Q: The target is the ubiquitin-like domain of Arabidopsis thaliana phosphatidylinositol 4-kinase gamma 4: TIMIYLTLPGSVIPMRVLESDSIESVKLRIQSYRGFVVRNQKLVFGGRELARSNSNMRDYGVSEGNILHLVLKLSDLQ

The starting binder is a nanobody, numbered sequentially rather than by an antibody scheme: EVQLLESGGGEVQPGGSLRLSCAASGFTFSDSVMSWYRQAPGKQREWVSTILVGGQAVYAESVKGRFTISRDNAKNTLYLQMSSLRAEDTAVYYCAKLDPINGHGVRTDRAYWGQGTLVTVKP

Here is the predicted structure of the unmutated complex.
Amino acid sequence: TIMIYLTLPGSVIPMRVLESDSIESVKLRIQSYRGFVVRNQKLVFGGRELARSNSNMRDYGVSEGNILHLVLKLSDLQ
Amino acid sequence: EVQLLESGGGEVQPGGSLRLSCAASGFTFSDSVMSWYRQAPGKQREWVSTILVGGQAVYAESVKGRFTISRDNAKNTLYLQMSSLRAEDTAVYYCAKLDPINGHGVRTDRAYWGQGTLVTVKP
């Protein structure tokens, strides 16, 4: 496994993943443990959204110690 | 087992500085994600800062530019340098060890907490 860090406003979530884990599988795990619905999750690495759900972490160049930004879409705007 | 012991709290005037320490034992400190949280009376616990395994730091917006988190892996000690303190920083400050999501031993995504150290910024 590799350690990655998900940053949100007011939070950091450390998470262990496999480089072969798909973006979808990572989002499902986040939903399972933190309750954020998958369709509302946007993962950003290096300024690029990890938008291809069936691609894996390696395909986007995510490796040990990398920081990803977790952006949550809300149903009502603030 | 996992033990976290905070120290360094006290009373300080607005604009003052304090340095908090957290002595850690019972786990491999250098491999751990460490955080500071705080809790004012009658309020929910609030995240302050996190230091990553590689030494990068992340801060709550309310403390950016005023607080610095650091670690000394040789001494198994976590630090929080606080400056430009304000009345709203008054709280009990807790050291925390955060287990990662999906780490070894799945279902270990819990935090371990110290006893806390009180910081009072006088009005």

Where do they meet?

A: All structures and binding effects here are computed, not measured. The nanobody covers target strands and a neighbouring helix. Its V33 and L52 rest on target Y5, W47 and T50 on target V12, and L98 and P100 on target P14. Binder I101 lies against target I13, M15 and the helix residue Y33, while its backbone hydrogen-bonds to those of target P14 and R16.

Q: Each trial mutates the best design so far, the parent. What does V33I in CDR1 do?

A: It ranks far lower. The valine sits against target Y5 and P14, and with isoleucine no reliable binding pose emerges. There may be no room for an extra carbon.

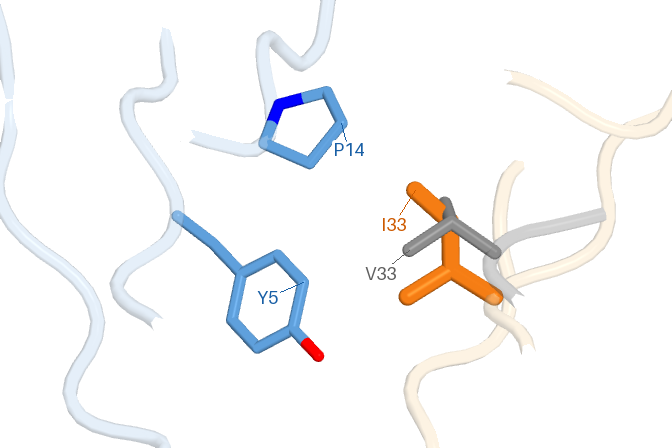
V33I beside target Y5 and P14, with the old side chain gray, the new one orange and target residues blue. These views use one predicted model apiece and draw its polar contacts as dashes; the description keeps to bonds found in a majority of the models.

Q: And the same swap in CDR2, V53I?

A: Computed binding goes up, making this the parent. Both residues hydrogen-bond to target Y5 through their backbone, so the contacts do not explain the gain.

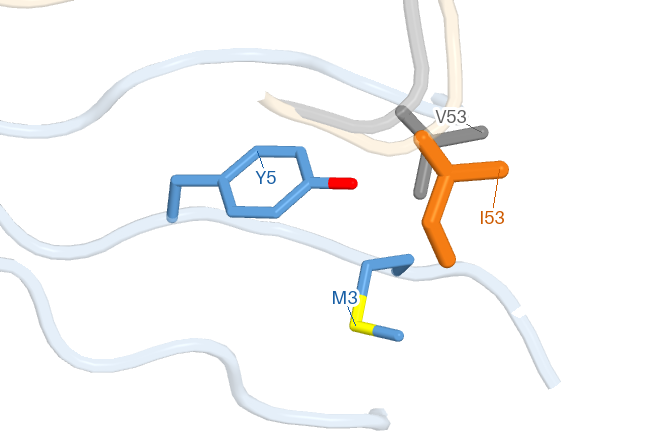
V53I with target M3 and Y5.

Q: How does P100L/G103E in CDR3 fare?

A: The predicted effect is strongly negative, and the binder cannot be placed with confidence. In the parent, P100 nestles against target M3, P14, M15 and R16, while G103 grazes target R16 and R29. Proline's rigidity and glycine's freedom can both shape a loop, so either loss could be responsible.

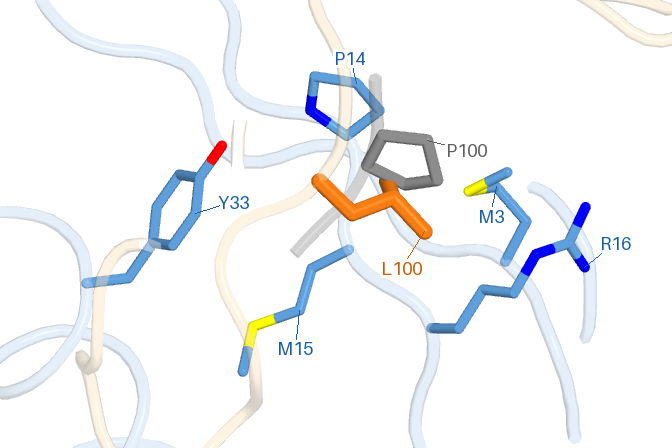
P100L laid onto the parent's pose, near target M3, P14, M15 and R16.

Q: What about V58T in CDR2?

A: It ranks lower. Valine presses against target V12, whereas threonine only brushes it. The two are similar in size, which suggests that a hydroxyl suits this hydrophobic contact less well than a methyl.

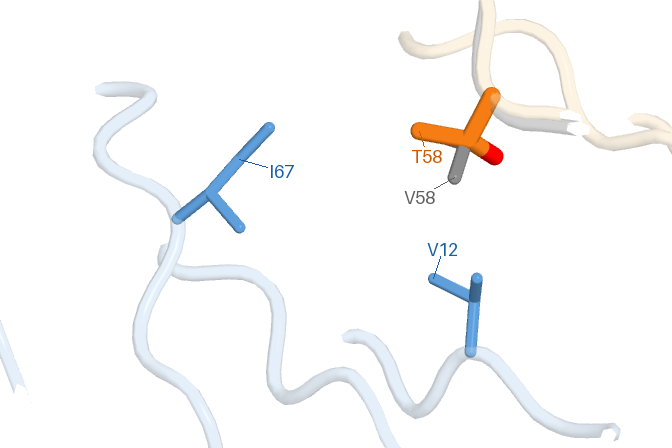
V58T with target V12 and I67.

Q: What happens with three aromatics in CDR3, I101W/N102W/H104Y?

A: Computed binding goes down, despite new contacts. W101 keeps the backbone hydrogen bonds and reaches target R29 and I30, but loses target I13. W102 leans on target R16, and Y104 meets target L18 and hydrogen-bonds to target D21 and R29, where the old residues made only glancing contact. The bulk may strain the loop, though no single mutation can be blamed.

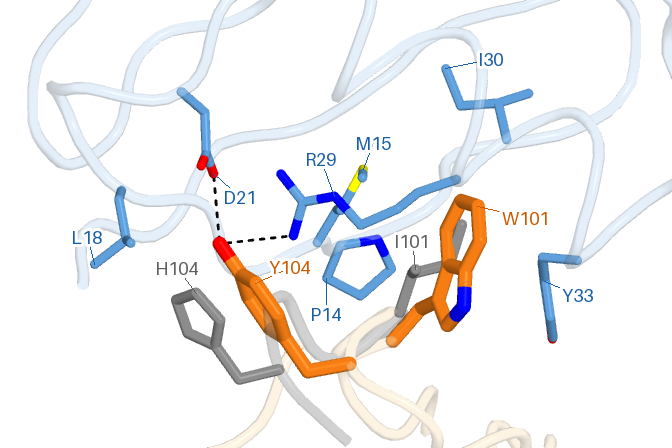
I101W and H104Y among target M15, L18, D21, R29, I30 and Y33.

Q: And D99W, in the same loop?

A: The predicted effect is negative. Aspartate skims target P14, and tryptophan adds just a faint touch on target R34. The large ring apparently finds little to bury itself against.

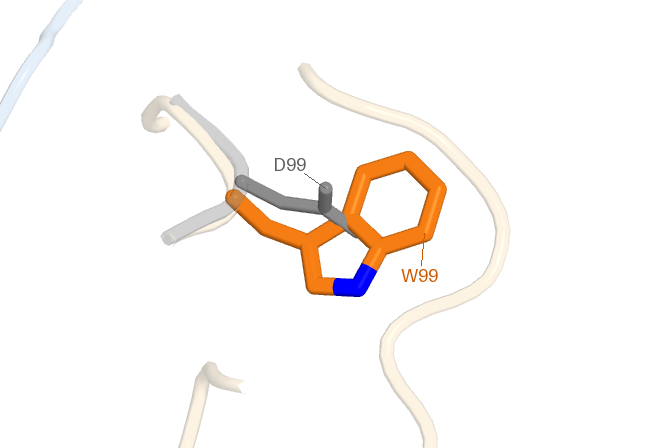
A close-up of D99W.

Q: T50L/D109N pairs a framework mutation with one in CDR3. What is the result?

A: It ranks far lower, with no dependable pose. The parent's T50 lies directly on target V12, while its D109 hardly reaches target Y33. Crowding by leucine is plausible, but the lost charge is not tested separately.

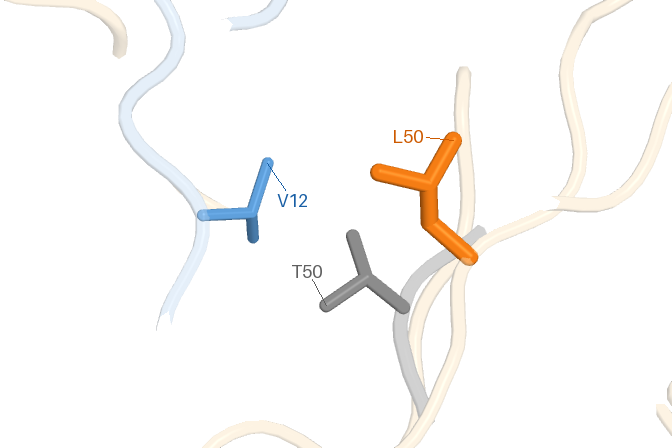
T50L next to target V12.

Q: What does I101S do on its own?

A: Computed binding drops sharply, and the pose becomes uncertain. Serine could still offer backbone hydrogen bonds, but it is probably too small and polar to replace isoleucine against target I13, M15 and Y33.

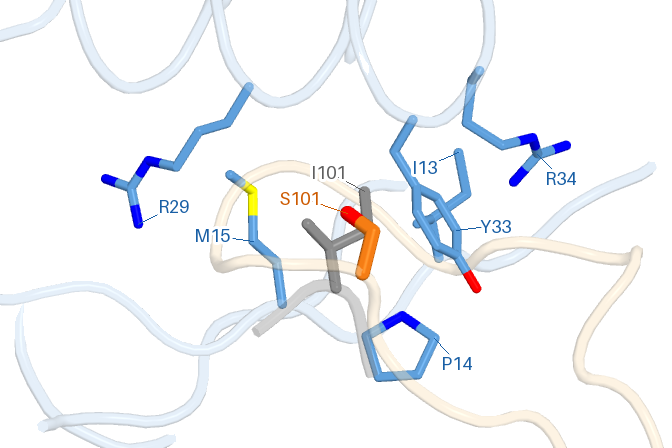
I101S laid onto the parent's pose, with target I13, M15 and Y33.

Q: How about L52P/D99N/I101L, across CDR2 and CDR3?

A: This ranks far lower and yields no trustworthy complex. Proline removes the leucine that covers target Y5 and I67 and may distort CDR2. L101 stays hydrophobic but branches differently, and N99 removes a charge near target P14. Their effects cannot be separated.

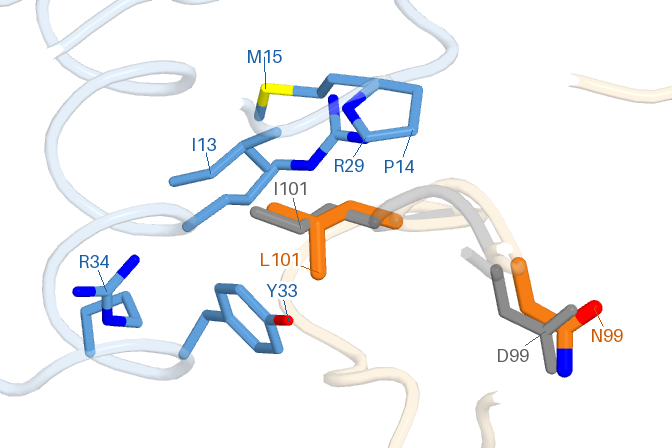
I101L and D99N with target I13, P14, M15 and Y33.

Q: And L52F/P100S/I101S?

A: The predicted effect is strongly negative, again without a reliable pose. I101S is very costly by itself, so this says little about phenylalanine beside target Y5 or serine beside target M3 and P14.

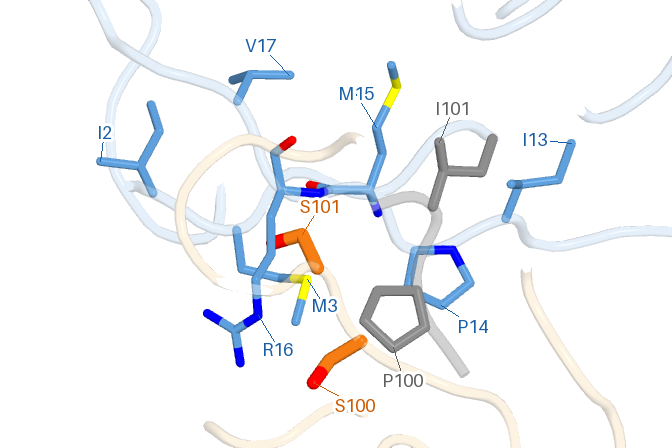
I101S and P100S laid onto the parent's pose, near target M3, I13, P14 and M15.

Q: What comes of I101S/R110Y, both in CDR3?

A: It ranks lower, though less severely than I101S alone. S101 keeps the backbone hydrogen bonds and touches target M15 and Y33, but loses target I13. Y110 settles on target Y33 and R34, where the arginine has no lasting contact. This added grip on the helix seems to compensate in part.

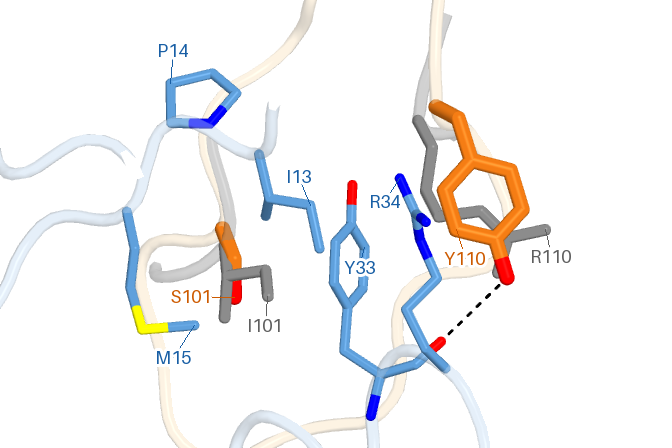
I101S and R110Y with target M15, Y33 and R34.

Q: What about L52F/Q56L/I101S?

A: Computed binding falls steeply, and no convincing pose appears. The parent's Q56, in CDR2, only skirts target I67, which L52 contacts fully. Losing I101 could account for the fall, leaving the CDR2 mutations hard to judge.

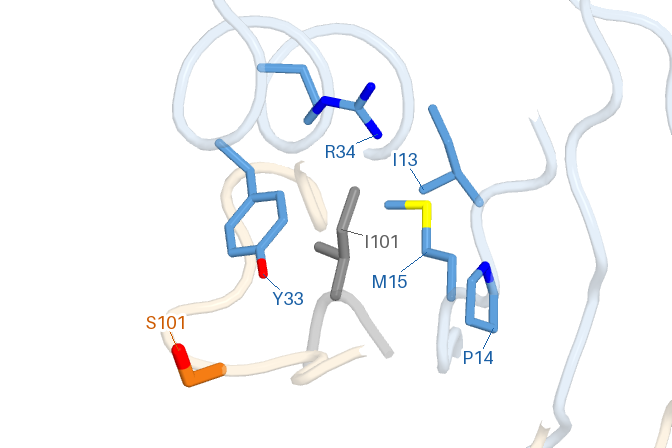
I101S laid onto the parent's pose, beside target I13, P14, M15 and Y33.

Q: How does L52W/R110I compare with the parent?

A: It ranks far lower, with its placement unresolved. R110 has no steady partner in the parent, so the likelier cause is tryptophan overfilling leucine's place on target Y5 and I67, though neither mutation is tried alone.

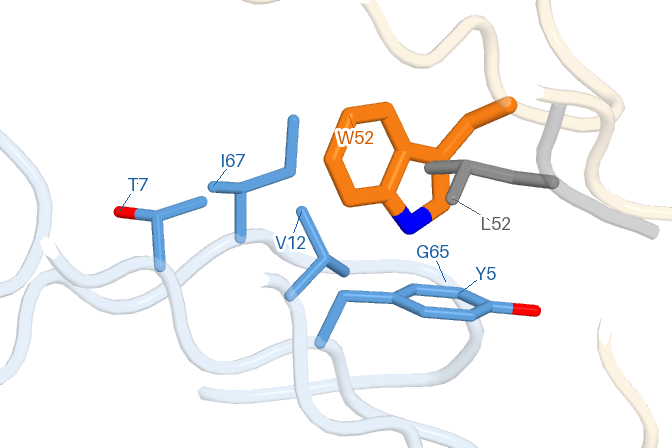
L52W among target Y5, T7, V12 and I67.

Q: What does H104D/R107D/T108G do in CDR3?

A: The predicted effect is positive, and all three join V53I in the parent. Neither aspartate holds a contact, so H104's light touch on target T1 and R107's contact with target Y33 disappear. G108 now grazes that tyrosine, and binder N102 comes to rest on target R16. A more negative loop may suit a site bearing target R16, R29 and R34, or glycine may let the loop settle.

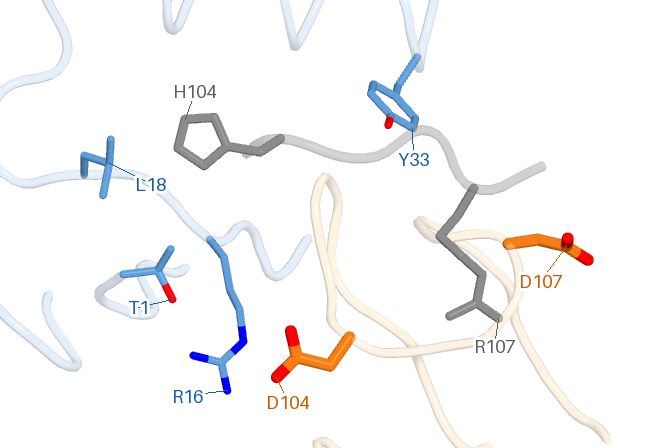
R107D and H104D with target T1, R16, L18 and Y33.

Q: And I101S on this parent?

A: It ranks far lower and has no secure pose. The altered loop still appears to depend on isoleucine's hold on target I13, M15 and Y33.

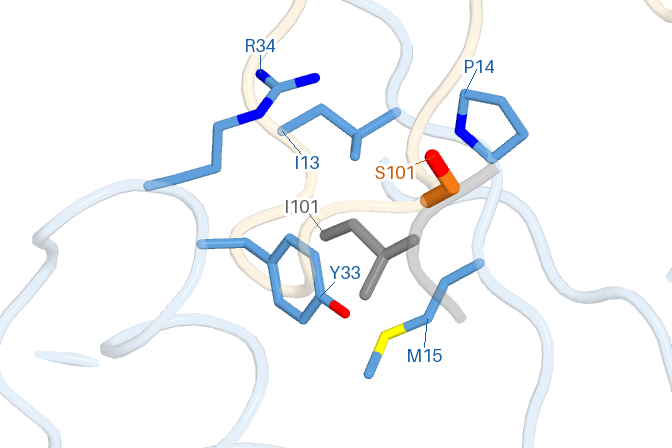
I101S laid onto the parent's pose, near target I13, M15, Y33 and R34.

Q: What happens with Q56W/I101W/N102R?

A: Computed binding goes down a long way, and the binder's position is uncertain. Arginine replaces an asparagine lying on target R16, which could bring repulsion, and the tryptophans add bulk near target I67 and M15. Any of these might contribute.

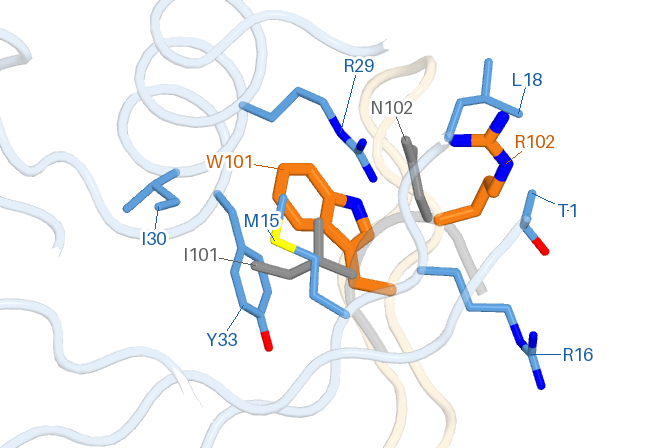
I101W and N102R with target M15, R16, R29 and Y33.

Q: How does V58L/D99I fare?

A: It ranks far higher and becomes the parent. L58 keeps the contact with target V12, while I99 only brushes target P14 and R34. Elsewhere, I101 gains target I30 and R34, and N102 hydrogen-bonds to target Y33. In exchange, W47 leaves target S11, P100 leaves target M15, and I53 loses its hydrogen bond to target Y5. The longer side chain at 58, the loss of charge at 99, or both may seat CDR3 better against the helix.

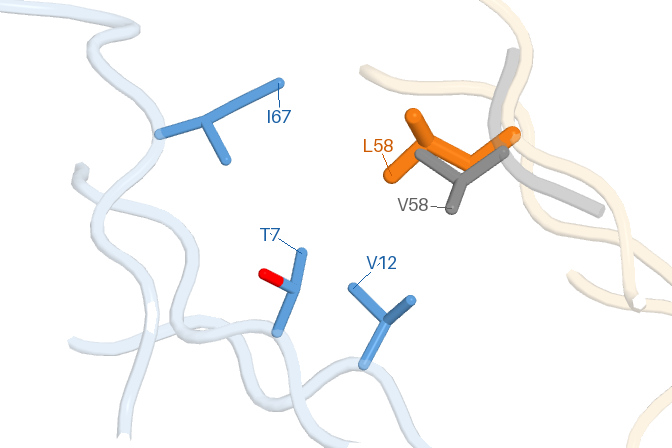
V58L with target T7, V12 and I67.

Q: What is the effect of I101S now?

A: The predicted effect is strongly negative. Serine preserves the backbone hydrogen bonds to target P14 and R16 and still meets M15, but loses target I13, I30, Y33 and R34. Binder V33 also parts from target P14, and N102 loses its hydrogen bonds to target Y33 and the R16 backbone. The isoleucine side chain thus seems to brace the surrounding interface.

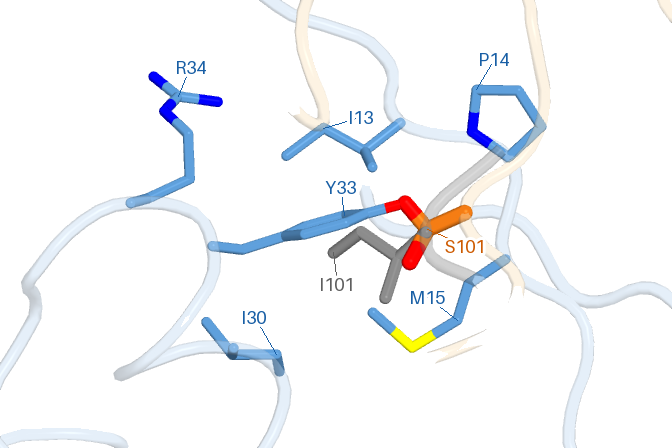
I101S among target I13, M15, I30, Y33 and R34.

Q: And Q56G/I99T?

A: It ranks lower. Glycine gives up a faint contact with target I67, threonine skims target P14 and R34 as isoleucine does, and binder I53 regains its hydrogen bond to target Y5. These changes do not readily explain the loss.

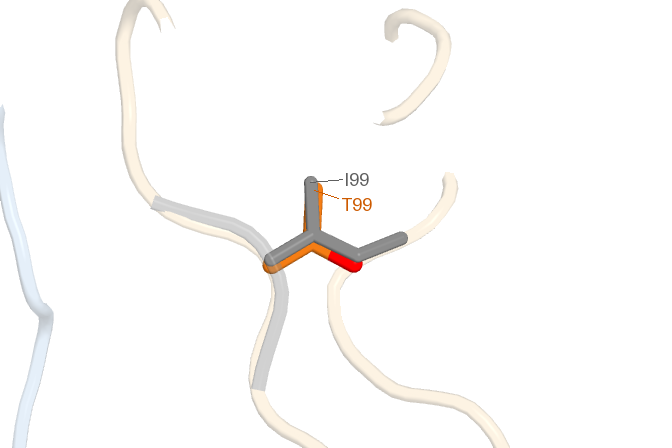
A close-up of I99T.

Q: Which design ranks highest overall?

A: The one carrying V53I/V58L/D99I/H104D/R107D/T108G, which ranks far higher than the start and has a confidently predicted interface: EVQLLESGGGEVQPGGSLRLSCAASGFTFSDSVMSWYRQAPGKQREWVSTILIGGQALYAESVKGRFTISRDNAKNTLYLQMSSLRAEDTAVYYCAKLIPINGDGVDGDRAYWGQGTLVTVKP

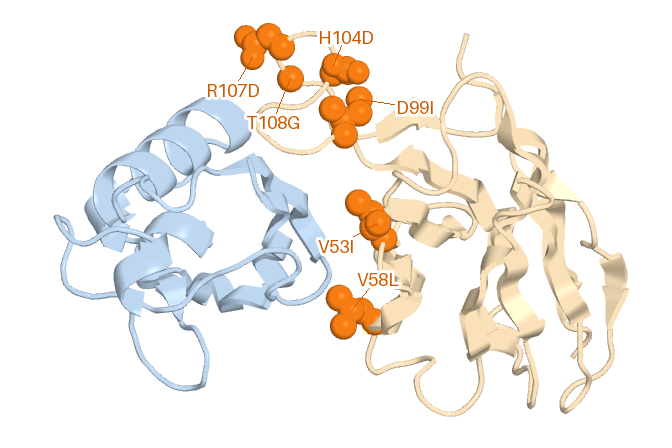
The whole final complex, target pale blue and binder pale orange, with side chains that differ from the start as orange spheres.

Q: What does this target want from a binder?

A: The predictions favor isoleucine at binder position 101, bridging the target's strand and helix while its backbone pairs with target P14 and R16. Beside it, binder L98 and P100 cover target P14, and N102 supplies hydrogen bonds. Around target Y5, V12 and I67, they favor keeping binder V33, W47, T50 and L52, with isoleucine at 53 and a hydrophobic side chain at 58. L58 with I99 is favored as a pair, and D104, D107 and G108 as a group.

The clearest things to avoid are serine at 101 and isoleucine at 33, followed by threonine at 58 and tryptophan at 99. Extra bulk at 50, 52 or 101 and replacing P100 also look unfavorable, although that evidence comes only from combined mutations.